# Tuning a nanobody against a bacterial endonuclease

The target, a bacterial endonuclease: MTWHLYILRCCDGSLYTGIARDLQRRLHEHNHGARGARYTRSRRPVCLAYSERFESHGEALRREHQVKRMRREQKLALIRNPGLG

The starting nanobody, numbered sequentially along its chain: QVQLVESGGGLVQAGGSLRLSCAASGRDFEYYFMAWFRQAPGKEREFVAAVSSDGITLYADSVKGRFTISRDNAKNTVFLQMNSLKPEDTAVYYCAASLGGFRFSPNDPEDYWGQGTQVTVSS

All structures and binding outcomes here are computed predictions rather than measurements.

## Trial 1

What does D108->Q do in the binder's CDR3 loop?

Prediction: The replacement is beneficial, and this variant becomes the parent sequence. Glutamine gives up a salt bridge to target R53 but still rests against it. The binder shifts, its Y31 gaining a hydrogen bond to target N31 and its S53 one to the target's L48 backbone, which may outweigh the loss.

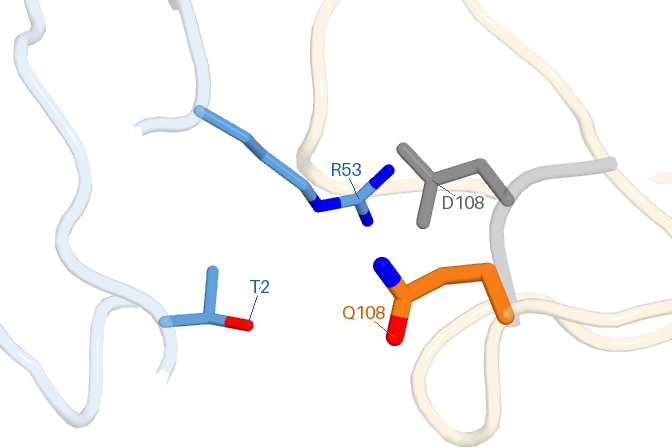
D108->Q near target T2 and R53, with the old side chain gray, the new one orange and target residues blue. These views use one predicted model apiece and draw its polar contacts as dashes; only those that persist from model to model count as bonds in the text.

## Trial 2

What if D54->Y and L58->V in CDR2 join R103->Y in CDR3?

Prediction: The combination is strongly deleterious, leaving no reliable binding arrangement. In the parent sequence, D54 forms a salt bridge with target R9, L58 touches target P82 and L84, and R103 hydrogen-bonds to the target's S51 backbone. Disturbing any of these could be responsible.

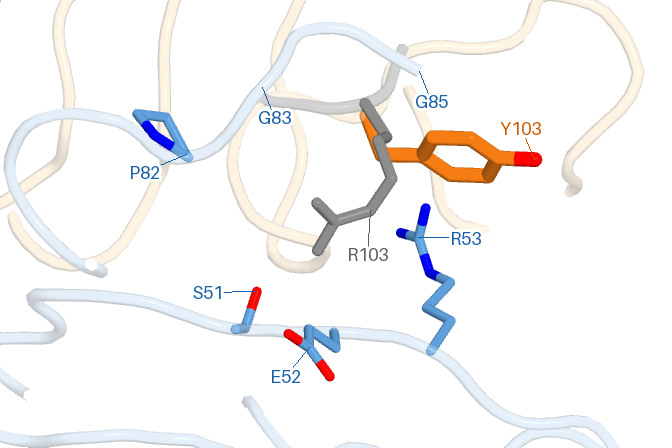
R103->Y near target S51, R53 and G85.

## Trial 3

How do L99->F and G101->F fare in CDR3?

Prediction: They are strongly deleterious, and the binder's placement becomes uncertain. Both original residues make backbone hydrogen bonds to target S51, and L99 nestles against target L23 and Q24. Aromatic rings may be too bulky for so close an approach.

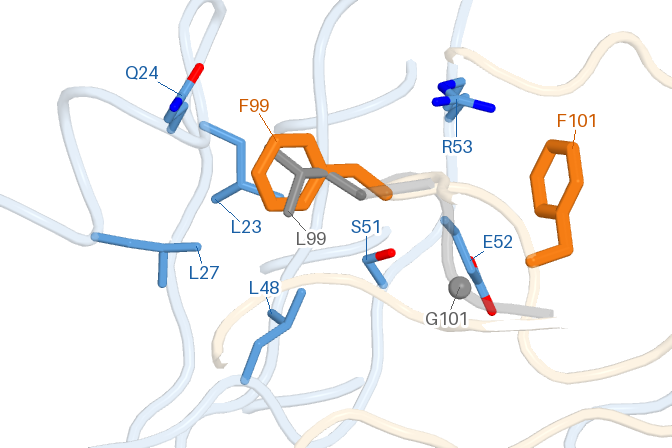
L99->F and G101->F near target L23, Q24 and S51.

## Trial 4

What follows from D54->H with L58->I?

Prediction: The pair is strongly deleterious, with no dependable complex. Histidine cannot supply the negative charge that D54 offers target R9, while isoleucine reshapes the side chain facing target P82 and L84. Their effects cannot be separated here.

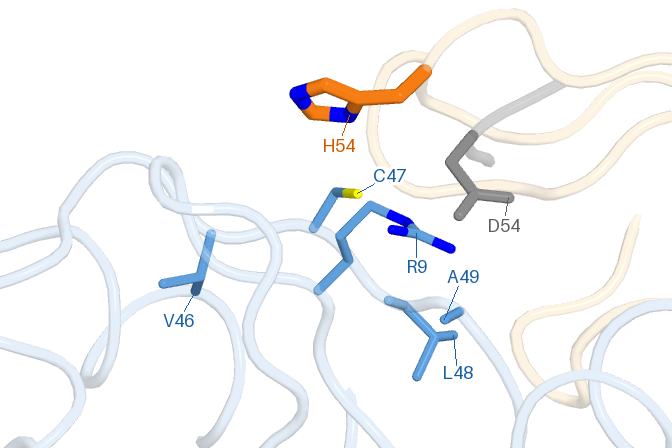
D54->H near target R9, C47 and A49.

## Trial 5

What about G100->E and Q108->W in CDR3?

Prediction: These are strongly deleterious, and no clear binding position emerges. Binder G100 only brushes target S51 and R53, and Q108 leans on that same arginine. Enlarging both may crowd this target strand.

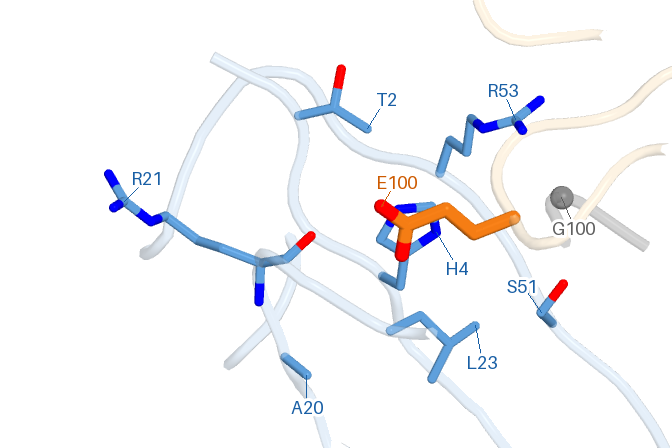
G100->E near target H4, S51 and R53.

## Trial 6

How does the binder respond to G100->R?

Prediction: The effect is strongly deleterious, and the fit becomes uncertain. Glycine's faint contact with target S51 and R53 explains little. In this parent sequence, the loop may need its small size or flexibility.

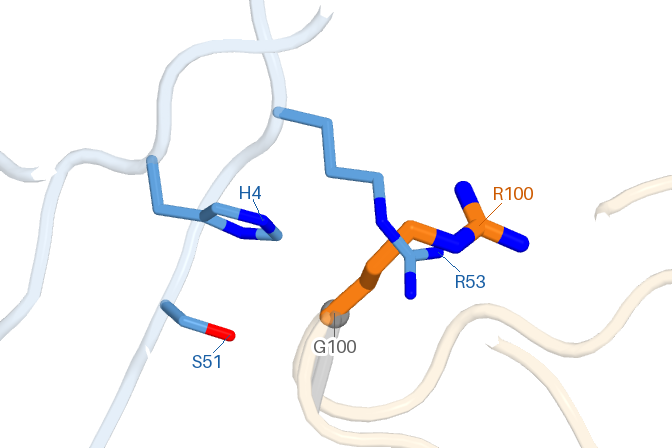
G100->R near target H4, S51 and R53.

## Trial 7

What happens when S53->W in CDR2 accompanies G100->V?

Prediction: Together they are strongly deleterious, and the binder cannot be placed reliably. Tryptophan removes the serine that hydrogen-bonds to the target's L48 backbone, and valine adds bulk near target S51. Either could upset the fit.

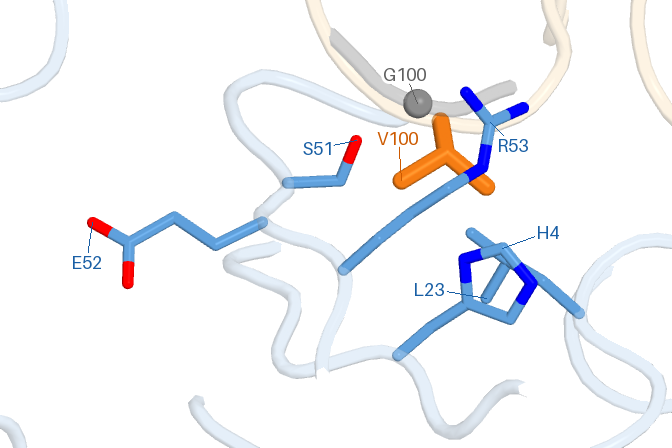
G100->V near target L23, S51 and R53.

## Trial 8

And if G100->V comes with M34->G in CDR1?

Prediction: This pairing is strongly deleterious, with no convincing complex. Binder M34 has no lasting target contact, so any harm from replacing it is probably indirect, perhaps a loosened nanobody core on top of valine's effect on CDR3.

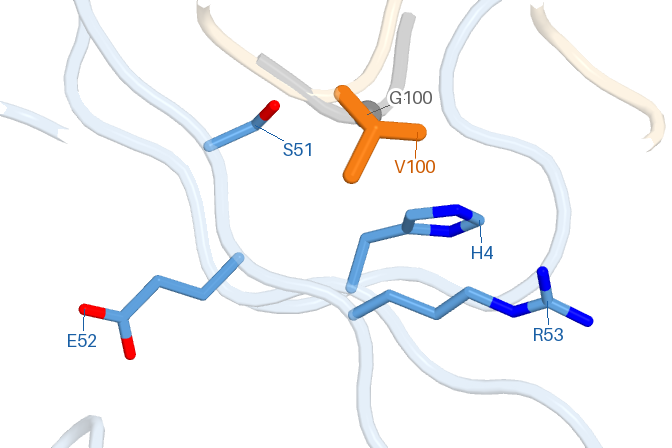
G100->V near target H4, S51 and E52.

## Trial 9

What does a negative charge do when introduced by L58->E?

Prediction: The replacement is neutral and is not kept. Glutamate still touches target P82 and trades contact with target L84 for a salt bridge to target R80. The binder shifts, losing the hydrogen bonds from its Y31 and S53, so gains and losses may cancel.

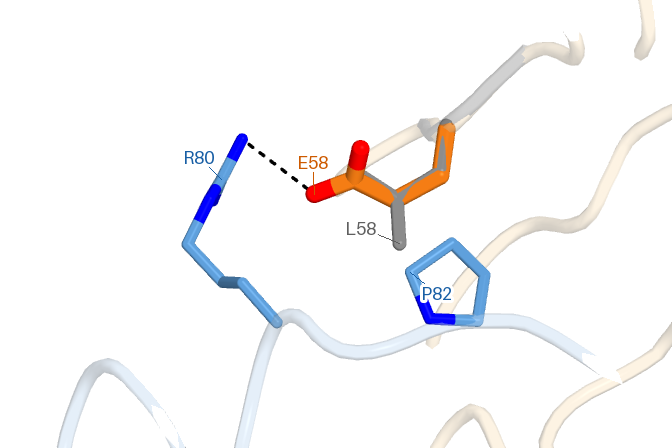
L58->E near target R80 and P82.

## Trial 10

What does G100->V do alone?

Prediction: It is deleterious, and the binding geometry is unresolved. A branched side chain may crowd or stiffen the loop where glycine grazes target S51 and R53. Valine therefore probably contributes to the losses in trials 7 and 8.

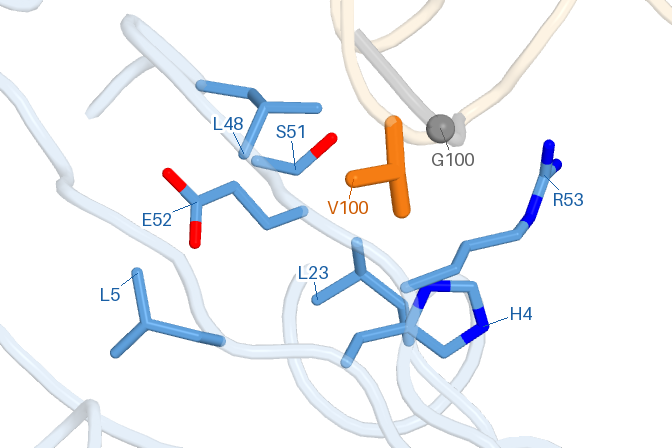
G100->V near target H4, S51 and R53.

## Trial 11

How do R27->P, D54->S and F102->V act together, one in each CDR?

Prediction: The set is strongly deleterious, giving no trustworthy arrangement. Serine lacks the charge to pair with target R9, and valine offers less surface than F102 lays against target P82 and L84. Binder R27 only skims target Q24, though proline could reshape its loop.

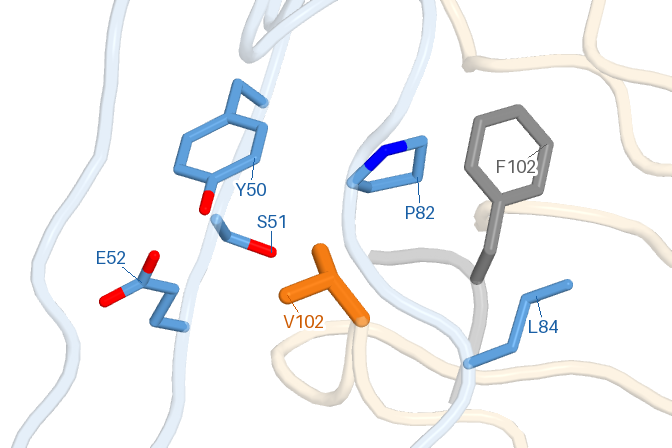
F102->V near target Y50, P82 and L84.

## Trial 12

What comes of S53->E?

Prediction: Glutamate here is strongly deleterious, leaving the binder's position in doubt. The original serine hydrogen-bonds to the target's L48 backbone, and a longer, charged side chain probably fits poorly against that strand.

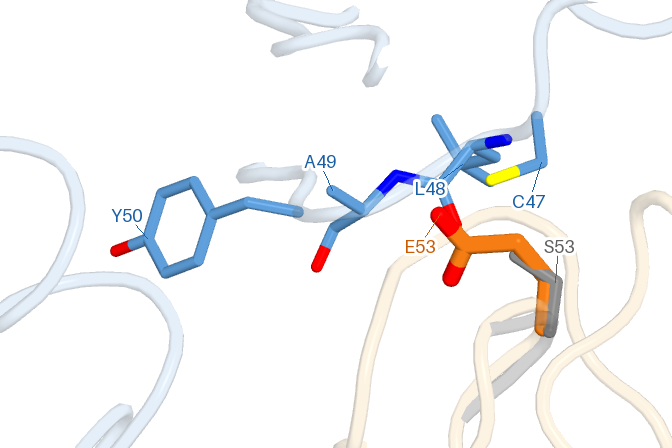
S53->E near target C47, L48 and A49.

## Trial 13

What if S53->G, L58->E and G100->R arrive together?

Prediction: The trio is strongly beneficial and gives the new parent sequence. The binder shifts, and its G53 gives up serine's hydrogen bond. E58 forms a salt bridge with target R80, while R100 bonds backbone to backbone with target S51 and also hydrogen-bonds to the target's G85 backbone. Binder framework residue F37 regains contact with target G83 and L84, as does binder F47 with target P82.

Alone, L58->E is neutral and G100->R strongly deleterious, so context matters. Glycine at binder position 53 may permit an orientation that accommodates the arginine, but no variant isolates its role.

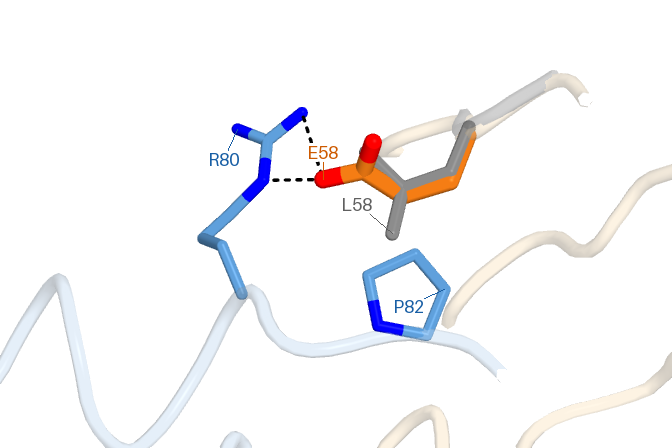
L58->E beside target R80 and P82.

## Trial 14

What do R103->H and F104->D do to CDR3?

Prediction: They are strongly deleterious. In the parent sequence, these positions hydrogen-bond to the backbone of the target's tail, G83 to G85. The variant sits differently, with H103 against target R26 and D104 in a salt bridge with target R25. These new contacts apparently cannot substitute for the hold on the tail.

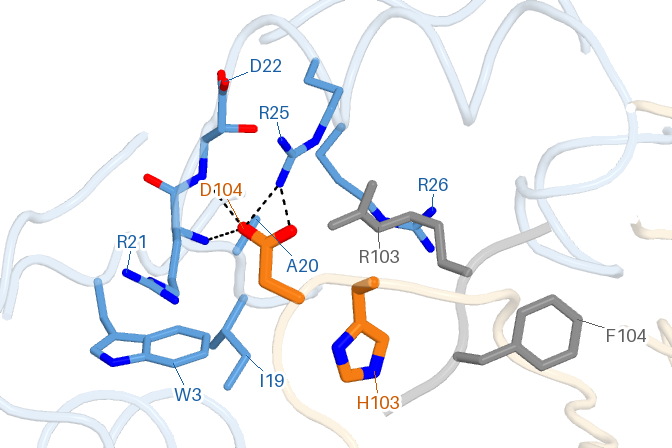
R103->H and F104->D near target R21, D22, R25 and R26.

## Trial 15

How does D28->T in CDR1 fare alongside Q108->D?

Prediction: The pair is beneficial, and both enter the parent sequence. T28 preserves a hydrogen bond to target Q24, and binder Y32 gains one to the same residue. Q108 has no stable contact by this stage, whereas aspartate restores the salt bridge to target R53. Undoing trial 1 plausibly suits the shifted binder, although neither replacement can claim the gain alone.

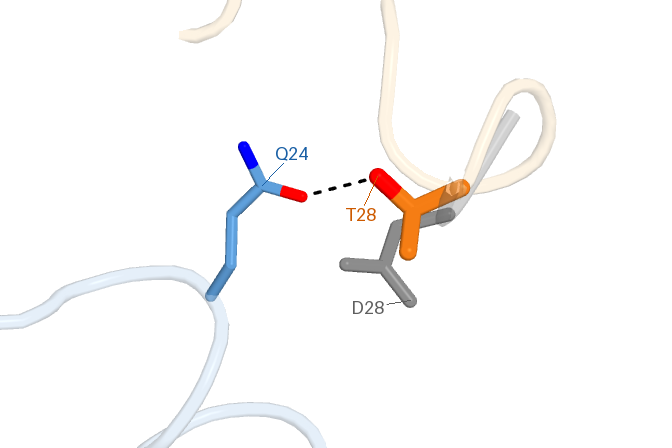
D28->T near target Q24.

## Trial 16

What results from F33->L, D54->N and F104->L?

Prediction: The outcome is strongly deleterious, with no well-defined complex. Leucines replace the ring lying on target L48 and A49 and the residue whose backbone bonds to target G83 and G85. Asparagine removes the charge facing target R9. Any of these may contribute.

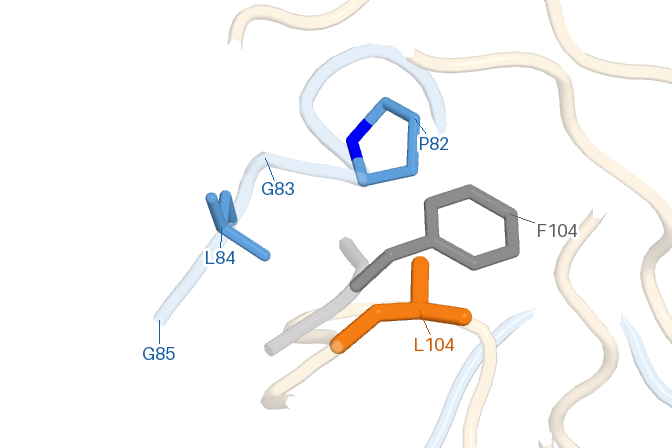
F104->L near target P82, G83, L84 and G85.

## Trial 17

What about I56->R in CDR2 with P109->A in CDR3?

Prediction: This combination is deleterious. Isoleucine only grazes target R9 and R80, while arginine presses against R9, where like charges probably repel. Alanine loses proline's light touch on target R53, and binder E110 loses its salt bridge there, so either site could matter.

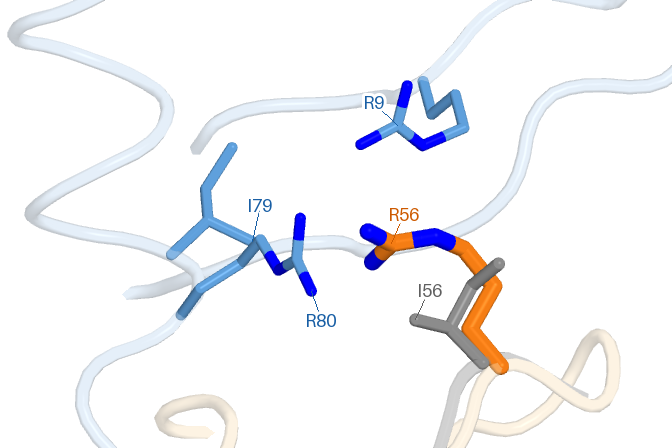
I56->R near target R9, I79 and R80.

## Trial 18

What does F104->D do by itself?

Prediction: It is strongly deleterious, and no credible placement remains. F104 bonds to target G83 and G85 through its backbone, which aspartate also has, so those contacts alone do not explain the result. The ring may help shape the loop, or a negative charge may be unwelcome beside the tail.

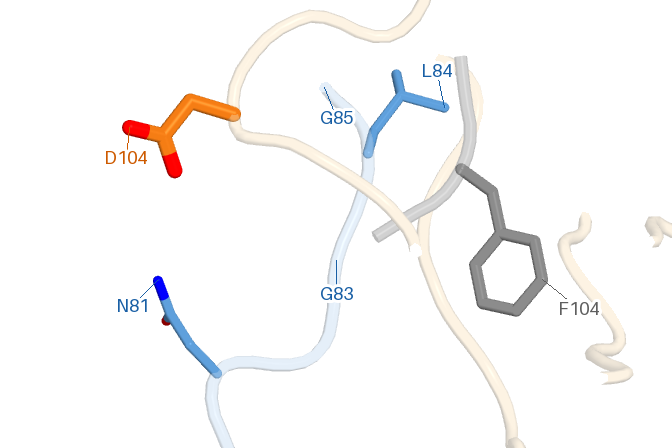
F104->D near target N81, G83, L84 and G85.

## Trial 19

What is the effect of D54->W?

Prediction: Tryptophan is strongly deleterious, and the parent sequence stands. It lies against target R9 and C47 but cannot form aspartate's salt bridge. Every variant lacking D54 fares poorly, and this single replacement suggests that nonpolar contact cannot stand in for the charge pair.

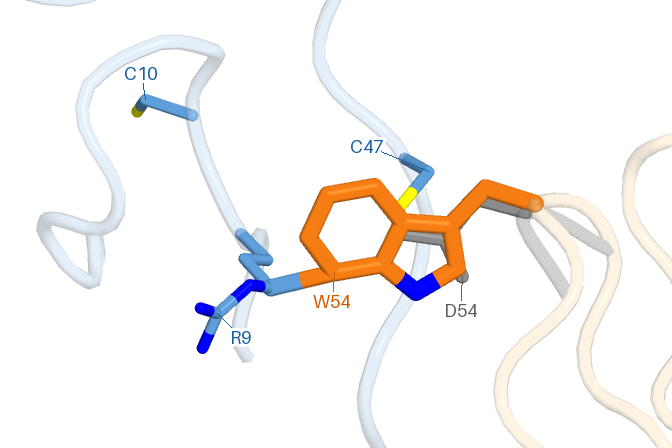
D54->W near target R9, C10 and C47.

## What this target wants from a binder

The best design comes from trial 15 and is predicted to be far better than the start, differing from it by D28->T, S53->G, L58->E and G100->R.

Final sequence: QVQLVESGGGLVQAGGSLRLSCAASGRTFEYYFMAWFRQAPGKEREFVAAVSGDGITEYADSVKGRFTISRDNAKNTVFLQMNSLKPEDTAVYYCAASLRGFRFSPNDPEDYWGQGTQVTVSS

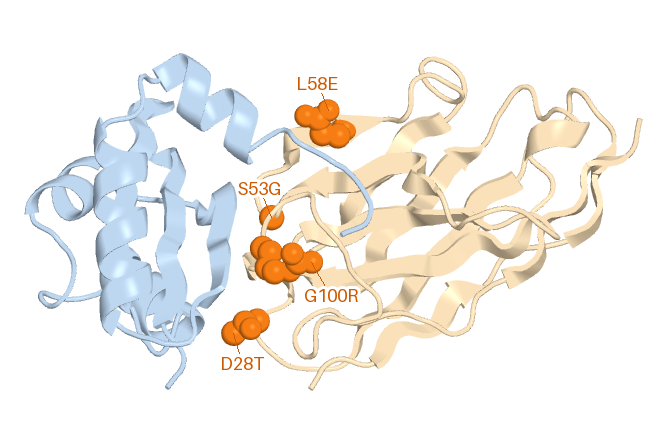
The final complex, with the target pale blue, the binder pale orange and side chains that differ from the start as orange spheres.

The predictions favor acidic binder residues opposite the target's arginines: D54 facing R9, E58 facing R80, and D108 and E110 facing R53. The case is clearest for D54, while E58 and D108 are favored only in combination with other replacements.

They also favor a CDR3 that hydrogen-bonds along the target's backbone, with R100 at target S51 and G85, and F102, R103 and F104 along the tail. Aromatic binder framework residues F37, F47 and W113 cover target P82 to L84. The binder's hydrophobic F33 and L99 meet the patch around target L48, and its hydroxyl-bearing T28 and Y32 hydrogen-bond to target Q24.

On the binder, the predictions argue against losing the charge at 54, putting aspartate at 104 and, less certainly, bringing a positive charge near target R9. Glutamate at 53 and valine at 100 are also disfavored where tried. Arginine at 100 is favored in the company of G53 and E58 despite being deleterious alone, so these positions are best chosen together.